# Fitting a helical minibinder to a Pedobacter DUF5063 protein

The starting design was a 64-residue minibinder that rested its second and third helices against a DUF5063 domain-containing protein from Pedobacter.

Target sequence: MKVYNLSADLKEFMERSSTNIFLSKAREFVFLLETPDIDKNVFYSEAHVKLLELYYAGHKLDLIELKYSSAESGINNDFENKNVNLISELGLQEYYWEVHDPRYFEMKEGLDEGTSLSDKEASQGMLSDDFMDIYVDLKKSLSQIDKMETDEAIEDAFWQLKWGFSNHWGHHCINALRYLHYLNYDGKKTL

Starting binder: MSLDEFESLDLSPASLRSFDRIMRYYDDYFGDDLDDEELFDYAIDSFLAFYENNGRFDFDDFFD

Co-folded model of the target and the binder:
Amino acid sequence: MKVYNLSADLKEFMERSSTNIFLSKAREFVFLLETPDIDKNVFYSEAHVKLLELYYAGHKLDLIELKYSSAESGINNDFENKNVNLISELGLQEYYWEVHDPRYFEMKEGLDEGTSLSDKEASQGMLSDDFMDIYVDLKKSLSQIDKMETDEAIEDAFWQLKWGFSNHWGHHCINALRYLHYLNYDGKKTL
Amino acid sequence: MSLDEFESLDLSPASLRSFDRIMRYYDDYFGDDLDDEELFDYAIDSFLAFYENNGRFDFDDFFD
């Protein structure tokens, strides 16, 4: 573990219990997806627990105060391909229905039974896509944090992690958790 | 909120840095599909939601 000239503010942020717990849970999920020879049933049972813990930790992660302008960080996708194979073993069971923004329910204040839903259609979700999108977001930021090269890169990585919780990987995490509940507890009724 | 109204806010440097990153996120996400005005509209709405709510969501405040 390398430590460069870490600023006092960034050191304080990284030493928070909530930050350390988040990094631990993010690394556990990344590790799970990078493990090649896991039994399928163990994999999805572990993924269910790891995503629940990750989501809670993401909720508790603080939004870092940005001190630097945008960092130019390399885009690195070297690790994402290795984990898709385990997920694809579900076949057709990896597909599910989702609503892009569930708040559309408020737009039906007229309570008209004939109200069209054409602009608020369900879309197809895909569990392997959820896992991969979470993995890529986490791995990109964890790689920058693990490099420990500059305050700007690490600060940006933490900002991206919380932003992604709100606007990208967090959505995938919730969608995956909802569907995993059916697969693990109620899915046998539909198959 | 218009861009002129948004620029008139006395935002901290940290807030402006956050807004710049959100602008970049949506510019990368949408590419050429949005013009500048549409891009600013998305970014302003997301900034307000993210800055005001994500770090301070309190279920009791939501239902008060």

All structures and binding outcomes here were predicted by computer, and none was measured.

The target offered a loop, from L63 to A71, beside a helical face displaying W159 and W163. The binder's R17 and R24 hydrogen-bonded to the loop, while its I22, Y25, Y26 and F50 gathered around W163. Binder R21 spanned both regions, bonding to the loop backbone and forming a salt bridge with target D156. Each variant was built on the current lead, initially this design.

## Along the target's loop and tryptophans

R17V+F50V altered both sides of the site. Binder R17 had lain along target L66, K67 and Y68, bonding to the L66 backbone, while F50 had nestled among target L63, W159, K162, W163 and S166. The variant underperformed in silico. It had no reliable docking position, perhaps because the short valines could not span either surface.

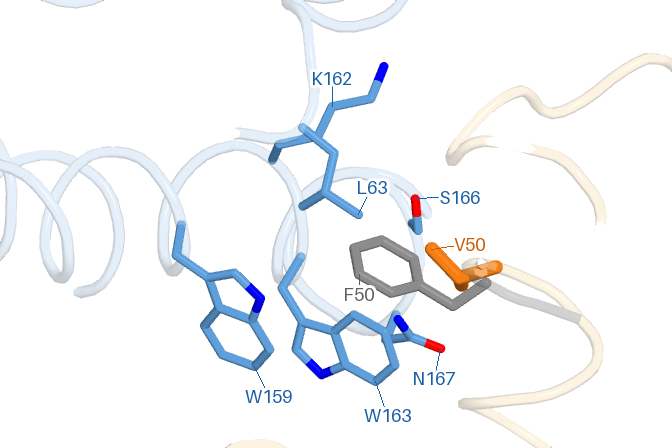
F50V near target L63, W159 and W163, with the old side chain gray, the new one orange and target residues blue. In every panel, a dashed line is a polar contact in that particular model; only those that persist from model to model count as bonds in the text.

R17G+S18I replaced the same arginine and its neighbor, which had hydrogen-bonded to target W159. This pair was predicted to diminish binding sharply, and the model could not place the binder with confidence. Glycine may have loosened helix 2, and isoleucine lacks serine's hydroxyl.

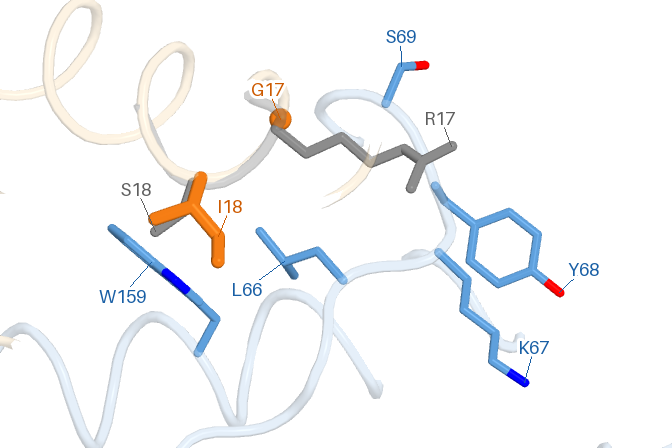
R17G+S18I laid onto the earlier design's pose, beside target L66, Y68 and W159.

Y26V trimmed a helix 2 tyrosine that had leaned on target W163. The change was predicted to be harmless, though without benefit. Valine made no lasting contact, suggesting that this ring was dispensable.

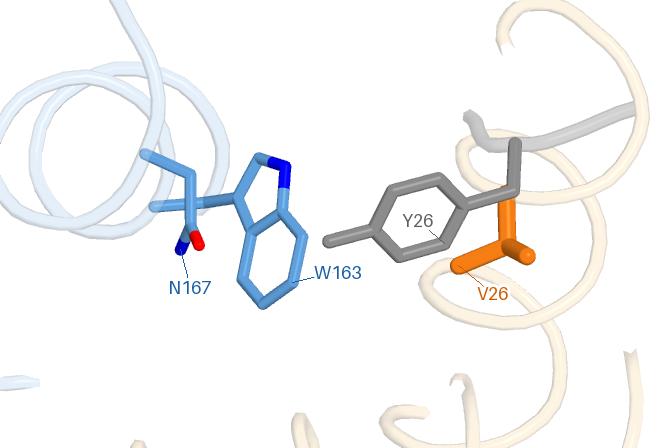
Y26V beside target W163 and N167.

A14V enlarged a helix 2 alanine that had touched target E65. By the model, binding was about as likely as before. Valine only grazed E65 and L66. Binder D20 gained a hydrogen bond to target S70 while S18 lost its bond to W159, possibly an even trade.

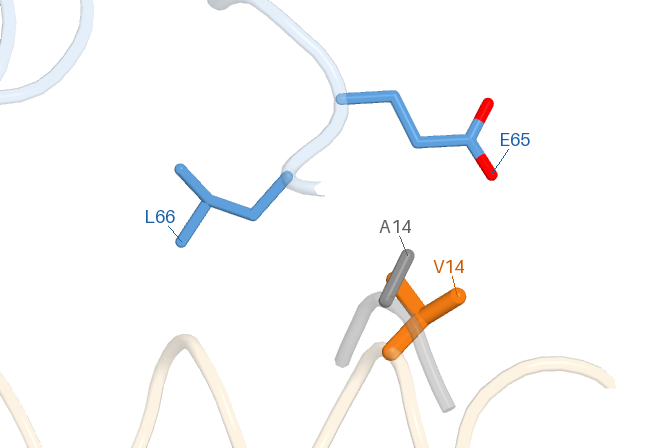
A14V beside target E65 and L66.

Y26A+F50L removed the binder's tyrosine from target W163 and its phenylalanine from the patch between L63 and the tryptophans. The variant matched the current lead in silico. Alanine hardly reached W163, while leucine kept L63 and W163. Binder S18 lost its bond to W159, but Y25 picked up that ring and hydrogen bonds to target D156 and Q160, which may have compensated.

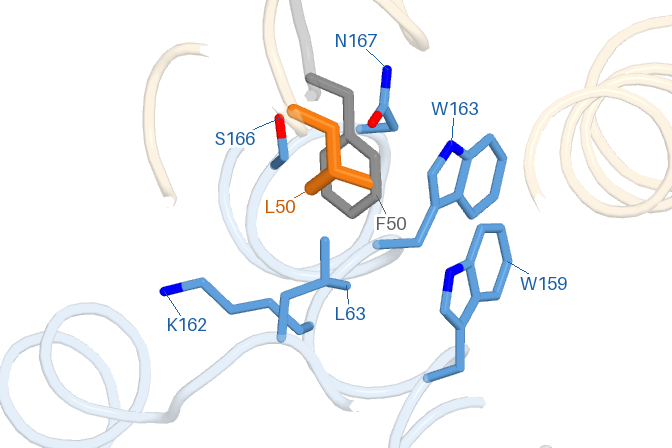
F50L among target L63, W159, K162 and W163.

R17H+R24P exchanged the arginines that had bonded to the target's L66 backbone and S70. The combination was predicted to be very harmful, and no dependable pose emerged. Proline lacks the backbone hydrogen that a helix relies on, making it a plausible cause, though it was not tried alone.

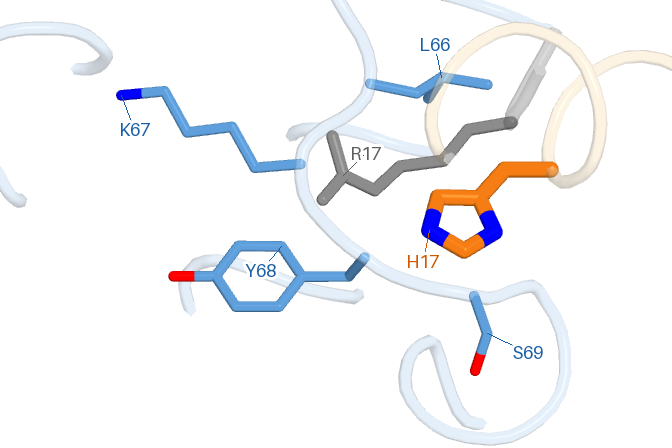
R17H beside target L66, K67, Y68 and S69.

R17Y+I22V+S46T+F50S reached across both binder helices. R17 had followed the target loop, I22 had touched both tryptophans, S46 had brushed W163, and F50 had covered the patch beside L63. The variant was less likely to bind, by the model, and its placement was uncertain. Lost hydrophobic surface was one possible reason.

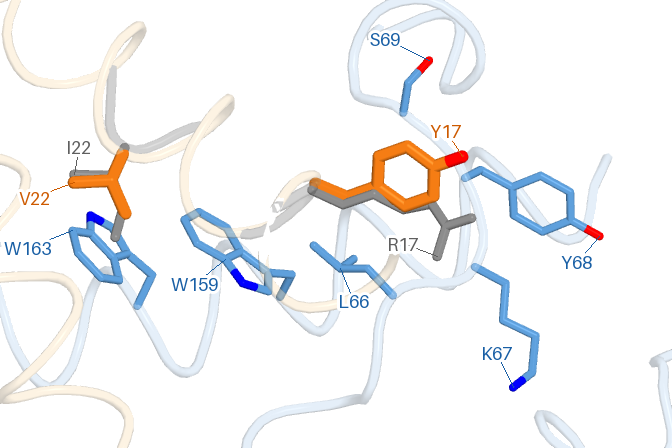
R17Y+I22V near target L66, Y68, W159 and W163.

I22T put a polar side chain where isoleucine had met target W159 and W163. It was predicted to diminish binding. Threonine kept only W163, and binder F50 also lost W159, although S46 and R56 gained contact with target W163 and L63, respectively. A hydroxyl was probably a poor match for these aromatic surroundings. The starting design remained the current lead.

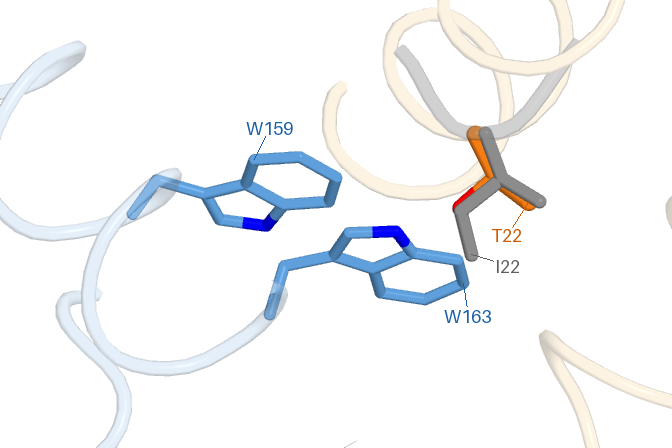
I22T beside target W159 and W163.

R17A cut back the arginine that had stretched along target L66, K67 and Y68. The variant outperformed the start in silico and became the current lead. Alanine retained L66, binder D20 and R24 made new contacts with target S70, and binder Y51 hydrogen-bonded to W159. A small, helix-friendly residue may have let the binder settle more comfortably. The earlier replacements at this position had all come with other changes.

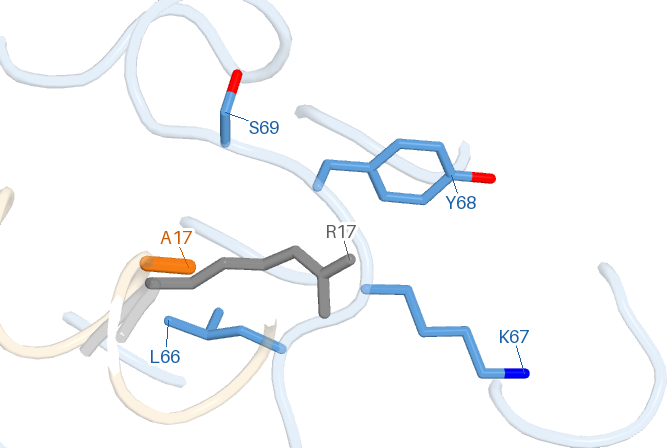
R17A beside target L66, K67, Y68 and S69.

## The aromatic patch and its borders

D20S+Y26W+F50Q+Y51Q altered that new lead, in which D20 had bonded to target S70, Y26 had touched W163, and both F50 and Y51 had met L63 and W159. The set was predicted to be harmful. The binder shifted, and its S20 and Q51 had no stable partners. Its W26 reached target W163 and H168, while Q50 only hydrogen-bonded to W163. Trading helix 3 rings for polar amides probably cost useful packing.

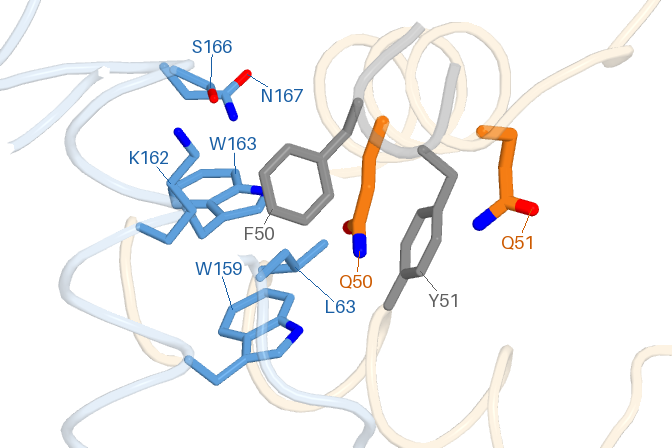
F50Q+Y51Q near target L63, W159 and W163.

S18L+I22F+R24A+Y51W enlarged three binder residues and shortened another. S18 had skimmed target L66 and W159, I22 had met both tryptophans, R24 had bonded to S70, and Y51 had contacted L63 and W159. By the model, this variant was far less likely to bind. No convincing pose was found, so crowding around W159 was only a guess.

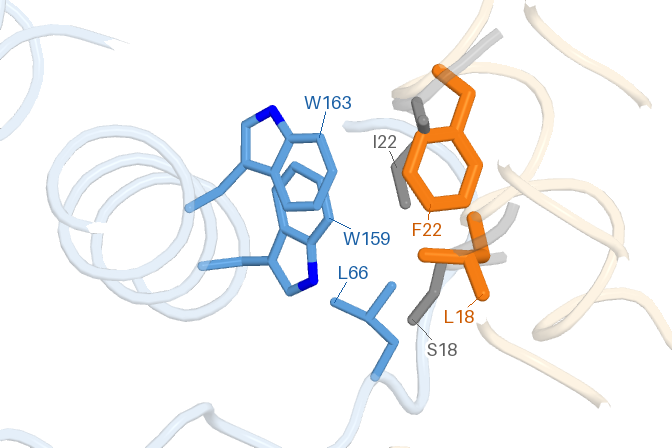
S18L+I22F near target L66, W159 and W163.

A14S added a hydroxyl where alanine had lightly touched target E65 and L66. It made no clear difference in silico and was not kept. Serine hydrogen-bonded to the L66 backbone, but such a bond may do little more than replace one with water.

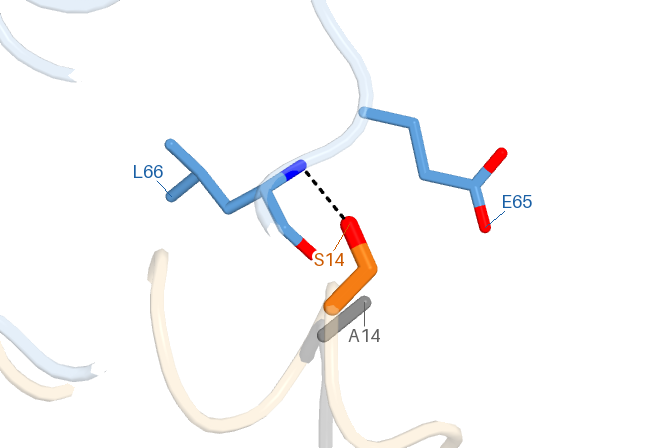
A14S beside target E65 and L66.

A14S+I22A+Y25W+F62Y combined that loop-facing change with others. Binder I22 had touched target W159 and W163, Y25 had rested on W163, and F62, in helix 4, had no regular partner. Together they were predicted to boost binding, and all four entered the current lead.

Binder S14 again bonded to the L66 backbone, A22 touched W163, and W25 spanned W163 and H168, while Y62 stayed uninvolved. Binder Y29 also came against target H168, although D20 and R24 let go of S70. Alanine may have made room for the larger ring without threonine's polarity, but no single change could be credited.

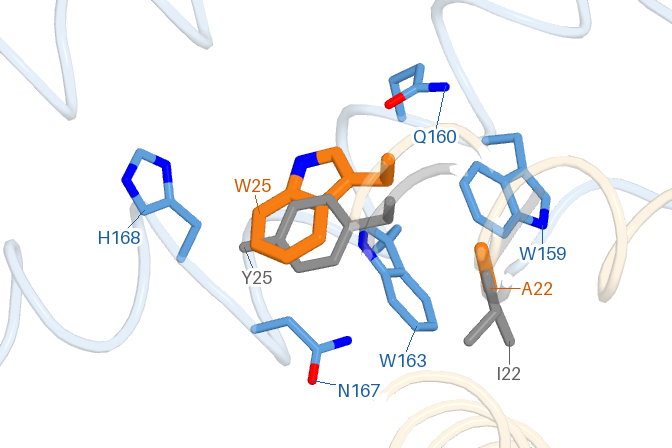
I22A+Y25W near target W159, W163 and H168.

## The rim and the flanks of the site

S2T+Y29D changed a binder loop residue with no persistent contact and a helix 2 tyrosine that had bonded to target D137 and touched H168. The pair was predicted to be harmless but was not adopted. Neither new residue held onto the target, suggesting that Y29 contributed little.

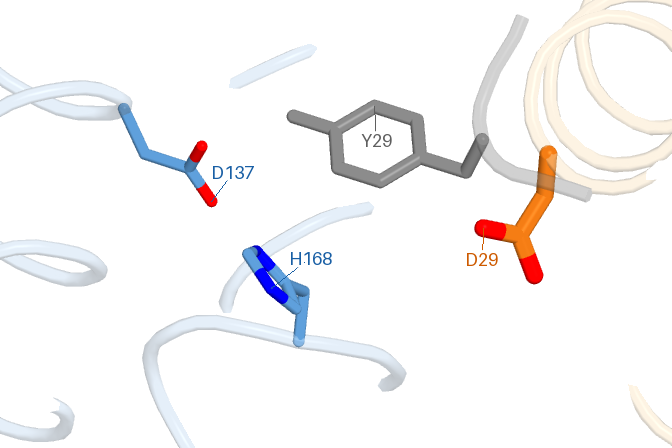
Y29D beside target D137 and H168.

S46A+Y51M altered helix 3, where serine had sat against target W163 and tyrosine against L63. This variant outperformed the current lead in silico and replaced it. A46 only brushed W163 and N167, M51 scarcely reached L63, and binder S18 gained packing against target W159. These contacts did not readily explain the gain, though both new residues generally favor helices.

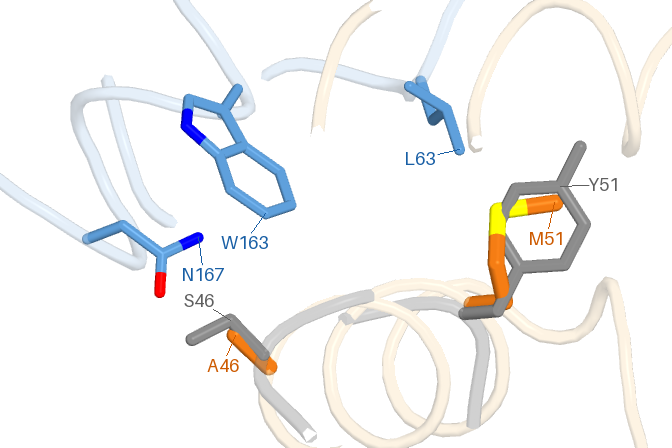
S46A+Y51M near target L63, W163 and N167.

D58K reversed the charge of a binder loop residue that had no consistent target partner. Predicted binding was essentially unchanged, and the current lead stood. Lysine found no partner either, which probably explained the indifference, and binder Y29 slipped off target H168 at no apparent cost.

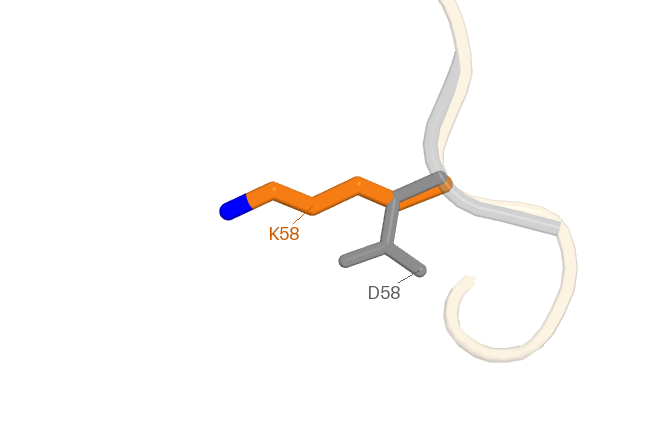
D58K, with no target residue close enough to be drawn.

S18E+R21Q changed the middle of the interface. Binder S18 had bonded to target W159, while R21 had touched L66, S70 and W159, bonded to the Y68 backbone and paired with D156. The variant underperformed in silico and was dropped. E18 hydrogen-bonded to W159 and the L66 backbone, and Q21 to D156 and Q160, but the salt bridge and the Y68 bond were gone. Removing a positive charge and adding a negative one near target acids may have outweighed the new bonds.

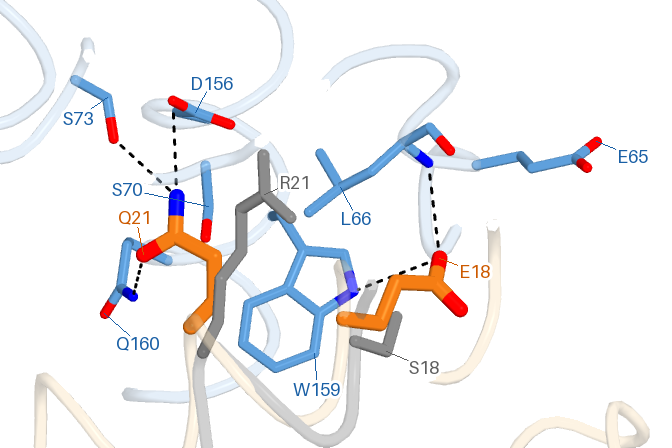
S18E+R21Q near target L66, D156, W159 and Q160.

## The whole interface

The best design carried A14S+R17A+I22A+Y25W+S46A+Y51M+F62Y. It far outperformed the start in silico, and its interface was predicted with confidence.

Final binder: MSLDEFESLDLSPSSLASFDRAMRWYDDYFGDDLDDEELFDYAIDAFLAFMENNGRFDFDDYFD

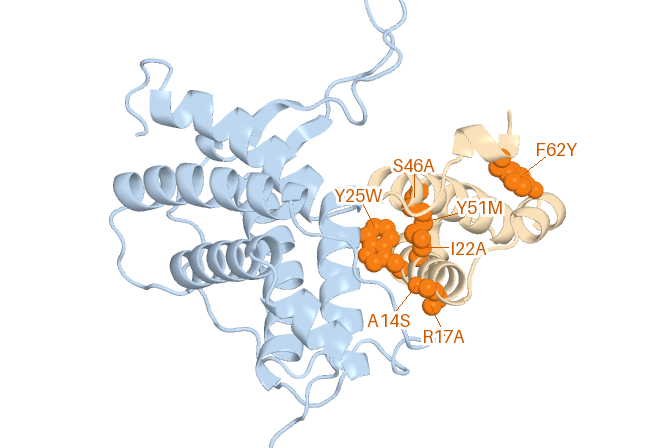
The final complex, with the target pale blue, the binder pale orange and side chains that differ from the start as orange spheres.

Against the target's loop, the predictions favored small binder residues. Alanine at 17, resting on L66, was the only change predicted to help on its own. Serine at 14 offered hydrogen bonds but was neutral alone. Between loop and helix, the favored pairing was serine at 18 against target W159 and arginine at 21 reaching D156.

Around target W163, the predictions favored nonpolar cover: alanine at 22 together with tryptophan at 25, and a large hydrophobic residue at 50. Phenylalanine there stretched from target L63 to S166, although leucine was tolerated alongside Y26A. Alanine at 46 and methionine at 51 were favored as a pair. Binder N54 and R56 completed the contact with target L63, with R56 also pairing with E65, but neither was varied. Positions 26, 29 and 58 were forgiving.

The predictions argued against threonine at 22. With less certainty, because the changes came in groups, they also disfavored glycine or proline in helix 2, small or polar residues at 50, several bulkier side chains at once around target W159, and an acid at 18 combined with the loss of the arginine at 21.